Nanobody design against a bacterial deaminase, step by step

The target is a bacterial 2-iminobutanoate/2-iminopropanoate deaminase.

Target sequence: MVGWNNEVTFESDDFVDQVRRALQNIVTLLAEAGGRPEHLVRLVWYVTDREEYLRSQEALGRAYREVIGRHYPAMSVVEVKGLVEPGAKVEIEATAVIPDGDERPGREHRRGRREGGK

Starting nanobody, numbered sequentially along its chain: EVQLVESGGGQVETGGSLRLSCQASGSTSSIIVMAWFRQRPGKEREFVATIIISNGDTTYGSSVKGRFTISRDNAKSTVYLQMNSLKPEDTAVYYCYAVSRYSSSWGQGTQVTVSS

A model of the two together, with the target as the first chain:
């Protein structure tokens, strides 16, 4: 007998999924520059629904740890009226500094590379 | 810690194909992204391709897009780089790179030589 019913919900919060994807893209951009999550110095979260962000903290924490790990740079969360991409609930802007000793020769990409360099 | 071993390099004529492999070992479940880089003679190491291990999403450097394909076999902890329509400017040492939640690792590289 299966011990579950129609209530078995694998919560697929579209917001949390968008956050996971945004974080994965940031790690991709870090990797393109030969970096890693410890090189992140700042994240700015633009969200369209502040209350959805606040009530999602547990799921966001899990997604964050799965993608970024236990590195927590300076973070700001800002509610905005909307985002340009249709259906977007979140955009995350990242700044990283990759020290010369940790750097691997690679092309710099405009996304994920922000001021603060050095 | 993750260790990476590349294979599949060699010599090939212009227009030919090669398939590179990169097998990961160690703490492979922590890998988020794997990538290929290359270092052409006299040049800095440059980005070639990435793949997000959990979902298979890929990105490519502009000089290889449409000719190279990165793929994964998660059961074997291996990523591949299928290189088609090879040109002499693709001659380089190719490096595998892995980013995990806790660290990053480079392979030792494999030589690809494309003759005219």
């Amino acid at each position: 007998m299966v011990g579950w019913n129609n209530e078995v919900t694998f919560e697929s919060d579209d917001f949390v999924d968008q956050v996971r994807r945004a974080l994965q893209n940031i790690v991709t951009l870090l990797a393109e520059a030969g970096g890693r999550p410890e090189h992140l110095v700042r994240l700015v979260w633009y969200v369209t629904d502040r209350e959805e962000y606040l009530r999602s903290q547990e799921a966001l924490g899990r997604a964050y740890r799965e993608v970024i790990g236990r590195h927590y740079p300076a973070m700001s969360v800002v509610e905005v009226k909307g985002l340009v991409e249709p259906g977007a609930k979140v955009e995350i802007e990242a700044t990283a500094v990759i020290p010369d000793g940790d750097e691997r020769p690679g092309r710099e990409h405009r996304r994920g590379r922000r001021e603060g360099g050095k | 810690e993750v260790q990476l071993v590349e294979s599949g390099g060699g010599q090939v004529e212009t227009g030919g194909s090669l398939r590179l492999s990169c097998q990961a070992s160690g703490s492979t479940s922590s890998i988020i992204v794997m990538a290929w880089f290359r270092q052409r003679p006299g040049k800095e190491r440059e980005f070639v391709a990435t793949i997000i291990i959990s979902n298979g999403d890929t990105t490519y450097g502009s000089s290889v897009k449409g000719r190279f394909t990165i793929s994964r076999d998660n059961a074997k902890s291996t990523v591949y780089l299928q290189m088609n329509s090879l040109k002499p400017e693709d001659t380089a040492v190719y490096y595998c790179y892995a980013v995990s939640r806790y660290s990053s690792s480079w392979g030792q590289g494999t030589q690809v030589t494309v003759s005219s």

All structures and binding outcomes here are computed predictions, not measurements.

The first step is Ser54Glu, in the binder's CDR2, where serine hydrogen-bonds to the target's Gln24. Would trading the starting design for this variant improve predicted binding?

Prediction: Yes, a large improvement. The pose shifts, and glutamate keeps the bond to Gln24 while forming a salt bridge with the target's Arg20. Its extra reach and negative charge probably suit this pair of helix residues. The variant becomes the reference, the best design so far, on which further replacements are made.

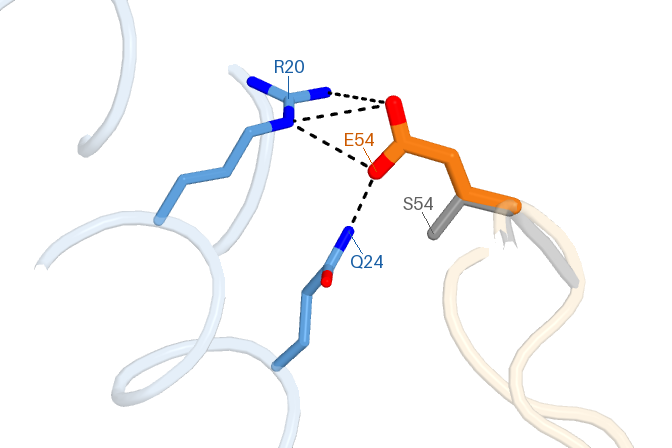
Ser54Glu near the target's Arg20 and Gln24, with the old binder laid onto the new pose, the old side chain gray, the new one orange and target residues blue. Dashes in these pictures mark polar contacts in a single prediction; the description keeps to bonds found in a majority of the models.

Arg101Pro changes a CDR3 arginine that hydrogen-bonds to the backbone of the target's Glu66 and rests against Glu66 and Gly69. Is this variant expected to bind less or more avidly than the reference?

Prediction: More avidly. The binder repositions, and proline gives up those contacts to lie against the target's Val67. A compact residue may let the loop settle better than a long, charged one. This replacement is carried forward.

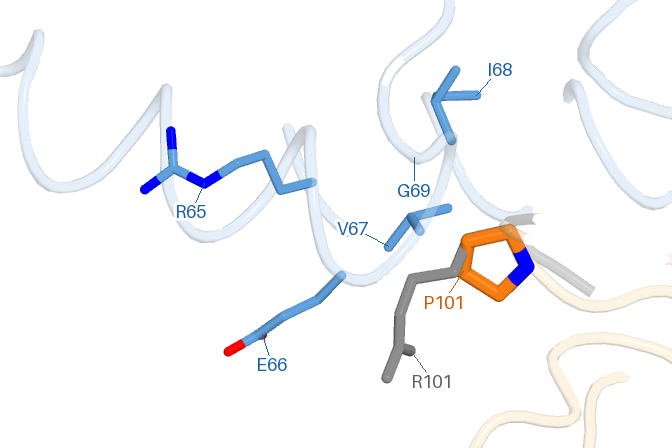
Arg101Pro beside the target's Arg65 to Gly69.

Pro101Trp puts a large aromatic group in place of the proline touching the target's Val67. What does it do to the modelled strength of the complex?

Prediction: Weakens it greatly. Tryptophan makes the contacts arginine had with the target's Glu66 and Gly69. The altered pose adds contacts elsewhere, including hydrogen bonds to the target's Gln24 and Arg36, but the binder's Val33 loses the target's Thr28. Bulk here seems to push the binder into a poorer fit. Proline stays.

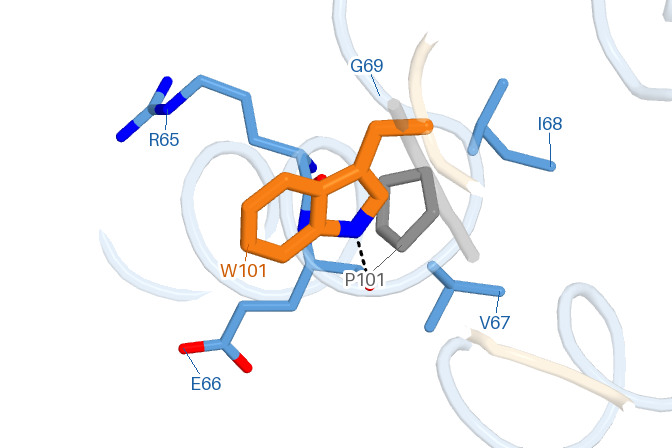
Pro101Trp with target residues Arg65 to Gly69.

Val99Pro alters a CDR3 valine nestled against the target's Val27, Ala31, Arg36 and Pro37. Would adopting it improve predicted binding?

Prediction: No, a large setback. The variant cannot be placed reliably on the target. Proline restricts the backbone and lacks valine's branched shape, and either could spoil the fit. Valine is retained.

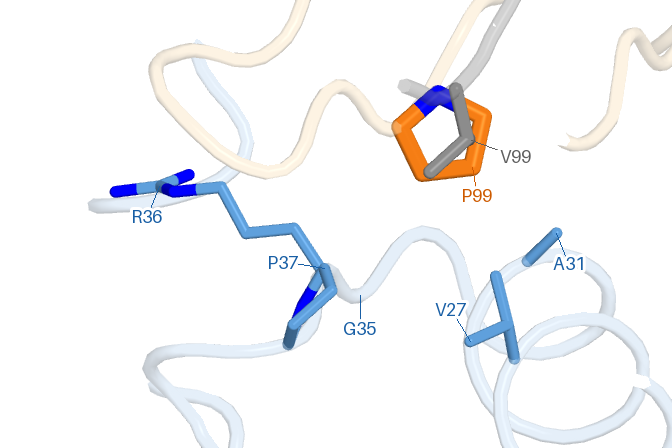
Val99Pro among the target's Val27, Ala31, Gly35, Arg36 and Pro37.

Val99Leu offers the same target patch a slightly longer hydrophobic side chain. Should we expect less or more avid binding?

Prediction: Less avid. Leucine keeps the target's Val27, Ala31 and Arg36 and reaches Leu30, but leaves Pro37. The binder's Arg45 gains a hydrogen bond to the backbone of the target's Glu103, while the binder's Tyr97 loses its bond to the backbone of the target's Gly34. The site appears to select for valine's shape as well as its hydrophobicity, and the reference stands.

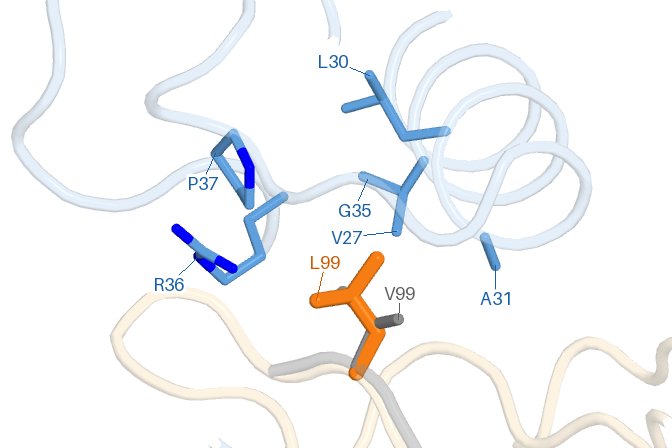
Val99Leu with the target's Val27, Leu30, Ala31, Gly35, Arg36 and Pro37.

Thr59Arg replaces a CDR2 threonine that hydrogen-bonds to the target's Glu32. How does it affect the computed strength of the complex?

Prediction: Weakens it sharply. No dependable binding arrangement emerges. Arginine complements glutamate in charge, but it may be too long for a spot where a short hydroxyl side chain already reaches its partner. Threonine remains.

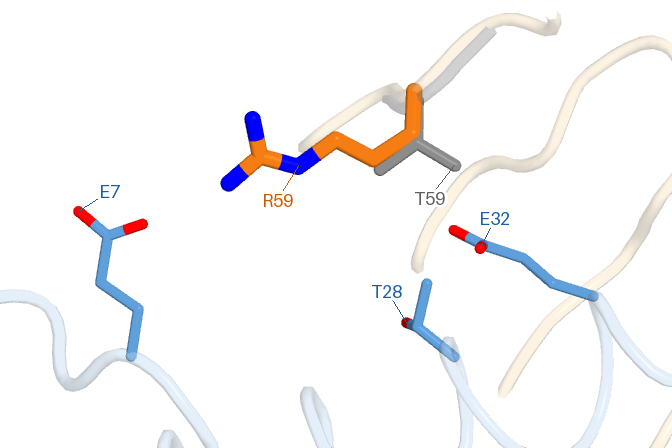
Thr59Arg near the target's Glu7, Thr28 and Glu32, with the variant laid onto the earlier design's pose.

Ile32Leu is in CDR1, where isoleucine leans on the target's Val27 and Val67. Would switching to this isomer improve predicted binding?

Prediction: No, a major setback. The position of the binder becomes uncertain. Leucine is similar in size and hydrophobicity, so the likely difference is isoleucine's branch next to the backbone, which could matter for meeting the valines or shaping the loop. Isoleucine stays.

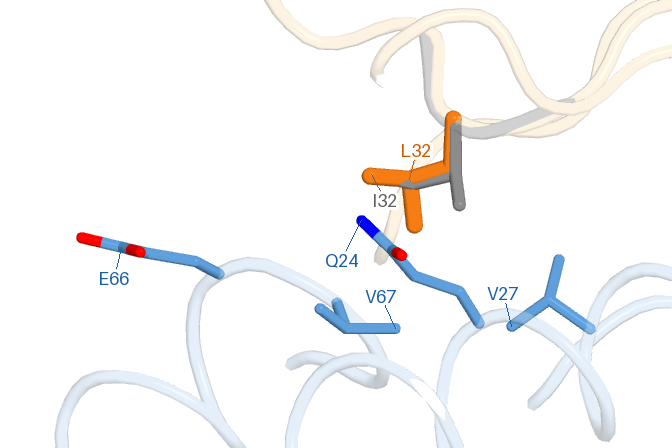
Ile32Leu by the target's Gln24, Val27, Glu66 and Val67, with the variant laid onto the earlier design's pose.

Glu54Thr exchanges the glutamate that engages the target's Arg20 and Gln24 for a short, neutral residue. Is the variant predicted to bind less or more avidly?

Prediction: Less avidly. Threonine still hydrogen-bonds to Gln24, but the salt bridge is gone. Like the original serine, it suggests that the bond to Gln24 supplies only part of what this position can offer. Glutamate is kept.

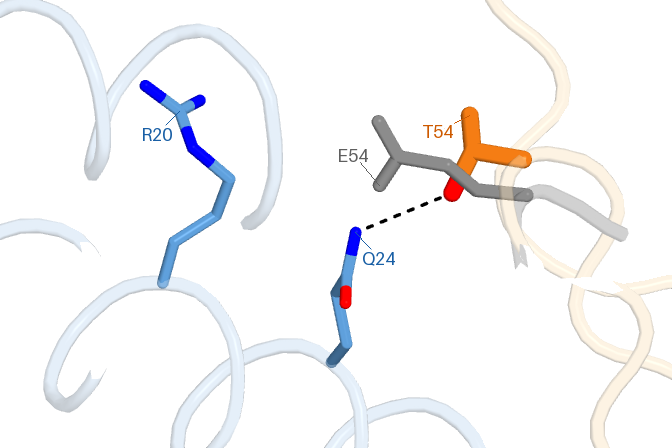
Glu54Thr facing the target's Arg20 and Gln24.

Val33Tyr enlarges a CDR1 residue that sits against Val27, Thr28 and Ala31 on a target helix. What happens to the modelled strength of the complex?

Prediction: It falls steeply. No trustworthy pose is found. A helix face made of such short side chains probably lies close to the binder, leaving little room for an aromatic ring. The reference is unchanged.

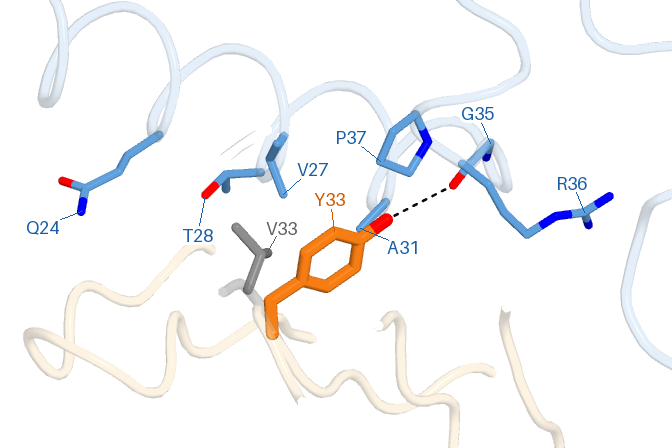
Val33Tyr with the target's Gln24, Val27, Thr28, Ala31 and Gly35 to Pro37.

Ile32Lys brings a positive charge to the binder position touching the target's Val27 and Val67. Would taking this variant improve predicted binding?

Prediction: No, a large setback. The binder has no well-defined placement. A charge is poorly suited to a contact with valines, but since leucine also fares badly, losing isoleucine's shape may be explanation enough. The replacement is dropped.

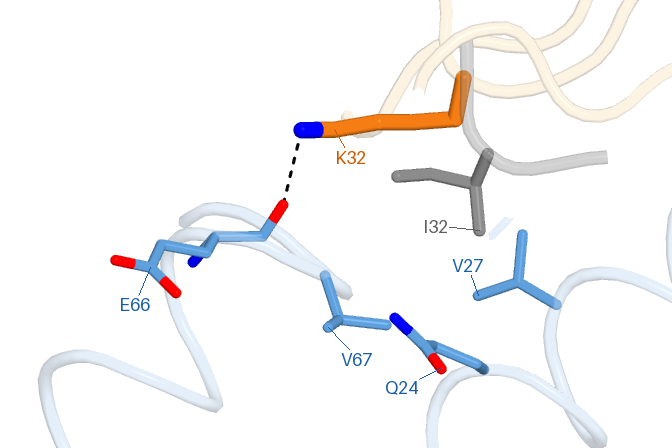
Ile32Lys near the target's Gln24, Val27, Glu66 and Val67.

Val33Gln places a flexible, polar residue where the binder's valine meets the target's Val27, Thr28 and Ala31. Is binding expected to be less or more avid?

Prediction: Far less avid. The complex cannot be modelled with confidence. Glutamine is longer than valine, and its amide would probably find few partners on this largely nonpolar patch. Valine stays.

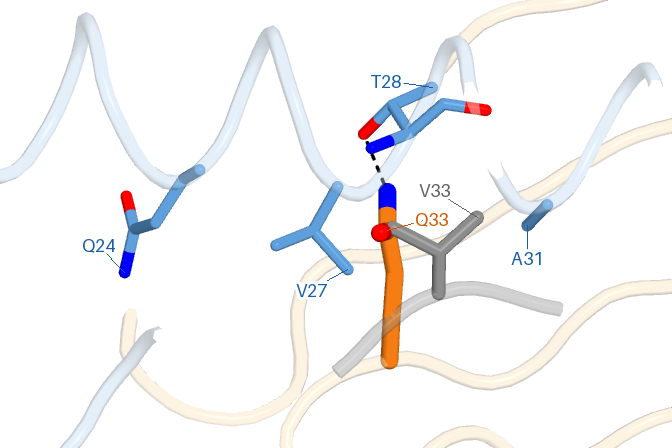
Val33Gln beside the target's Gln24, Val27, Thr28 and Ala31.

Ser100Ala removes the hydroxyl from a CDR3 serine that only grazes the target's Pro37. What does it do to the predicted strength of the complex?

Prediction: Nothing notable. The pose moves, but alanine brushes Pro37 just as lightly, so the hydroxyl seems to contribute little. With no clear gain, the reference keeps serine.

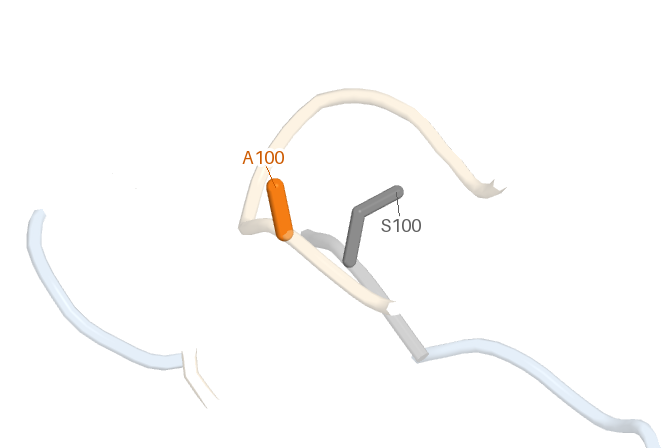
Ser100Ala, with no target residue close enough to be drawn.

Val33Met presents an unbranched, hydrophobic side chain to the target's Val27, Thr28 and Ala31 in place of valine. Would this exchange improve predicted binding?

Prediction: No, a severe setback. Again the binder's placement is unreliable. Aromatic, polar and hydrophobic replacements all fare badly here, and all are larger than valine, which points to limited space as the common cause. Valine is retained.

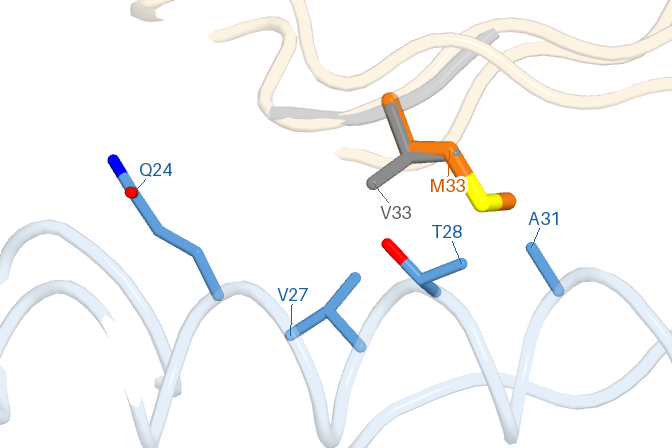
Val33Met by the target's Gln24, Val27, Thr28 and Ala31, with the variant laid onto the earlier design's pose.

Glu54Tyr sets an aromatic ring where the binder's glutamate pairs with the target's Arg20 and Gln24. Should this variant be expected to bind less or more avidly than the reference?

Prediction: Much less avidly. Tyrosine hydrogen-bonds to Gln24 and lies against it, but forms no salt bridge. In the shifted pose, the binder's Arg45 picks up the target's Glu103 backbone and Pro105, evidently without compensating. The lost charge probably matters, and bulk may explain why the drop exceeds threonine's. Glutamate remains.

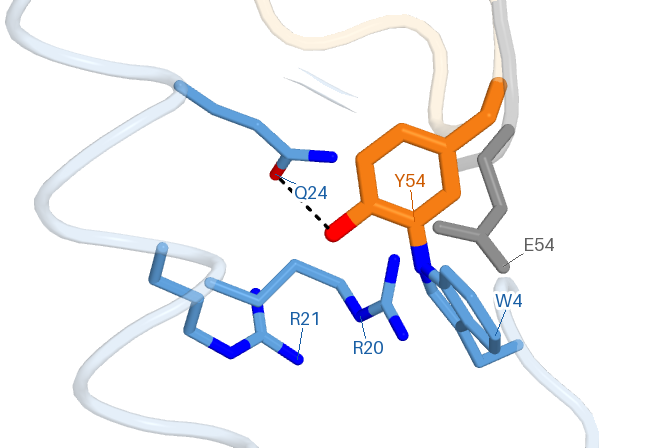
Glu54Tyr with the target's Trp4, Arg20, Arg21 and Gln24.

Pro101Gly removes the CDR3 ring that rests on the target's Val67. How does the computed strength of the complex respond?

Prediction: With no notable change. The pose adjusts, and glycine's backbone hydrogen-bonds to the target's His71. The binder's Arg45 and Trp106 gain contact with the target's Glu103, and the binder's Tyr95 with the target's Pro105. Since flexible glycine matches rigid proline, while arginine and tryptophan trail, small size probably matters more than stiffness. Proline stays in the reference.

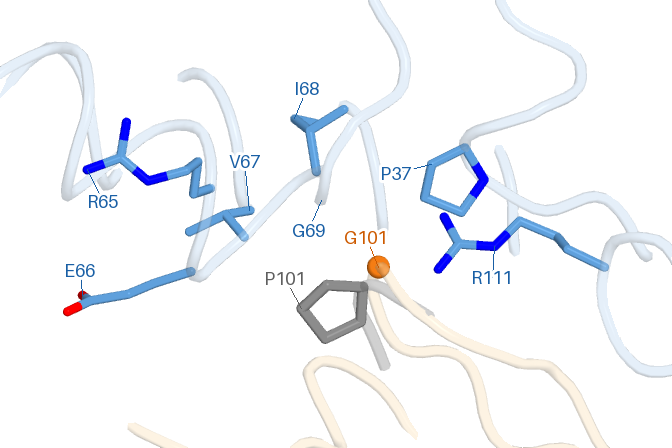
Pro101Gly near the target's Pro37, Arg65 to Gly69 and Arg111.

Ser103Gly trims a CDR3 serine that has no consistent contact with the target. Would moving to this variant improve predicted binding?

Prediction: Yes, an improvement. Glycine only skims the target's Arg36, but the pose changes and the backbone of the binder's Pro101 gains a hydrogen bond to the target's His71. The benefit is probably indirect, with glycine allowing the loop a better conformation. This variant becomes the reference.

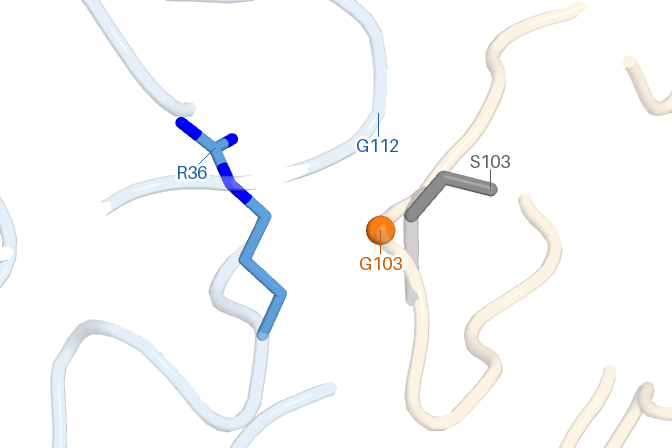
Ser103Gly near the target's Arg36 and Gly112, with the old binder laid onto the new pose.

Thr50Trp enlarges a CDR2 threonine in contact with the target's Thr28. Is the variant predicted to bind less or more avidly?

Prediction: Far less avidly. No credible pose results. This position faces the same target helix as the binder's Val33, and an indole ring is probably too big for the gap. Threonine is kept.

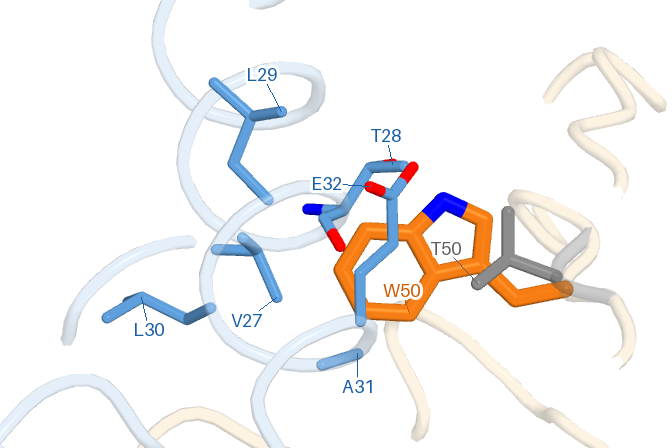
Thr50Trp beside the target's Val27 to Glu32, with the variant laid onto the earlier design's pose.

Ser100Ile puts a branched, hydrophobic residue where the binder's serine lightly brushes the target's Pro37. What does it do to the modelled strength of the complex?

Prediction: Weakens it greatly. Isoleucine still scarcely meets Pro37. The pose shifts, and although the binder's Phe37 gains the target's Gly34, the binder's Thr50 loses the target's Thr28 and Pro101 loses its bond to the target's His71. Because alanine is tolerated, bulk or branching probably disturbs the loop. The reference stands.

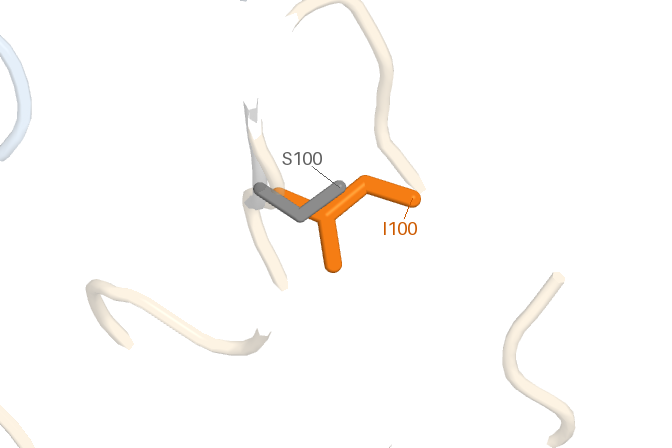
Ser100Ile, with the old binder laid onto the new pose and no target residue close enough to be drawn.

The best design overall is Ser54Glu/Arg101Pro/Ser103Gly. It is predicted to bind far better than the starting nanobody, and its interface is modelled with confidence.

Final sequence: EVQLVESGGGQVETGGSLRLSCQASGSTSSIIVMAWFRQRPGKEREFVATIIIENGDTTYGSSVKGRFTISRDNAKSTVYLQMNSLKPEDTAVYYCYAVSPYGSSWGQGTQVTVSS

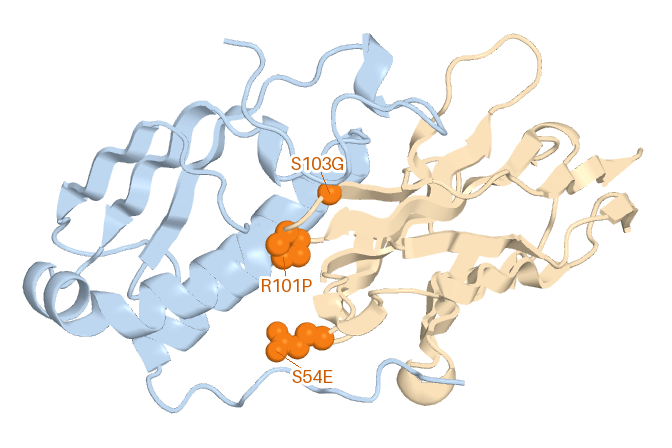
The whole final complex, with the target pale blue, the binder pale orange and side chains that differ from the start as orange spheres.

What does this target want from a binder? The predictions favor a close fit of compact side chains around the target's Val27, Thr28 and Ala31. Binder residues Ile32, Val33, Thr50 and Val99 provide it, all branched next to the backbone, and every replacement tried at these positions lowers predicted binding. On the polar side, the predictions favor glutamate at binder position 54 for the target's Arg20 and Gln24, and threonine over arginine at 59 for the target's Glu32.

In CDR3, they favor small residues: serine or alanine at 100, proline or glycine at 101, and glycine at 103. The binder's Tyr97 bonds to the target's backbone at Gly34 and Gly35, while framework residues Phe37 and Phe47 meet the target's Glu32, and Arg45, Tyr95 and Trp106 meet the target's Pro105, although no step tests these binder residues.

The predictions argue against extra bulk facing the helix or at binder positions 100 and 101, against proline at 99, against giving up the charge at 54, and against assuming that leucine can stand in for isoleucine or valine.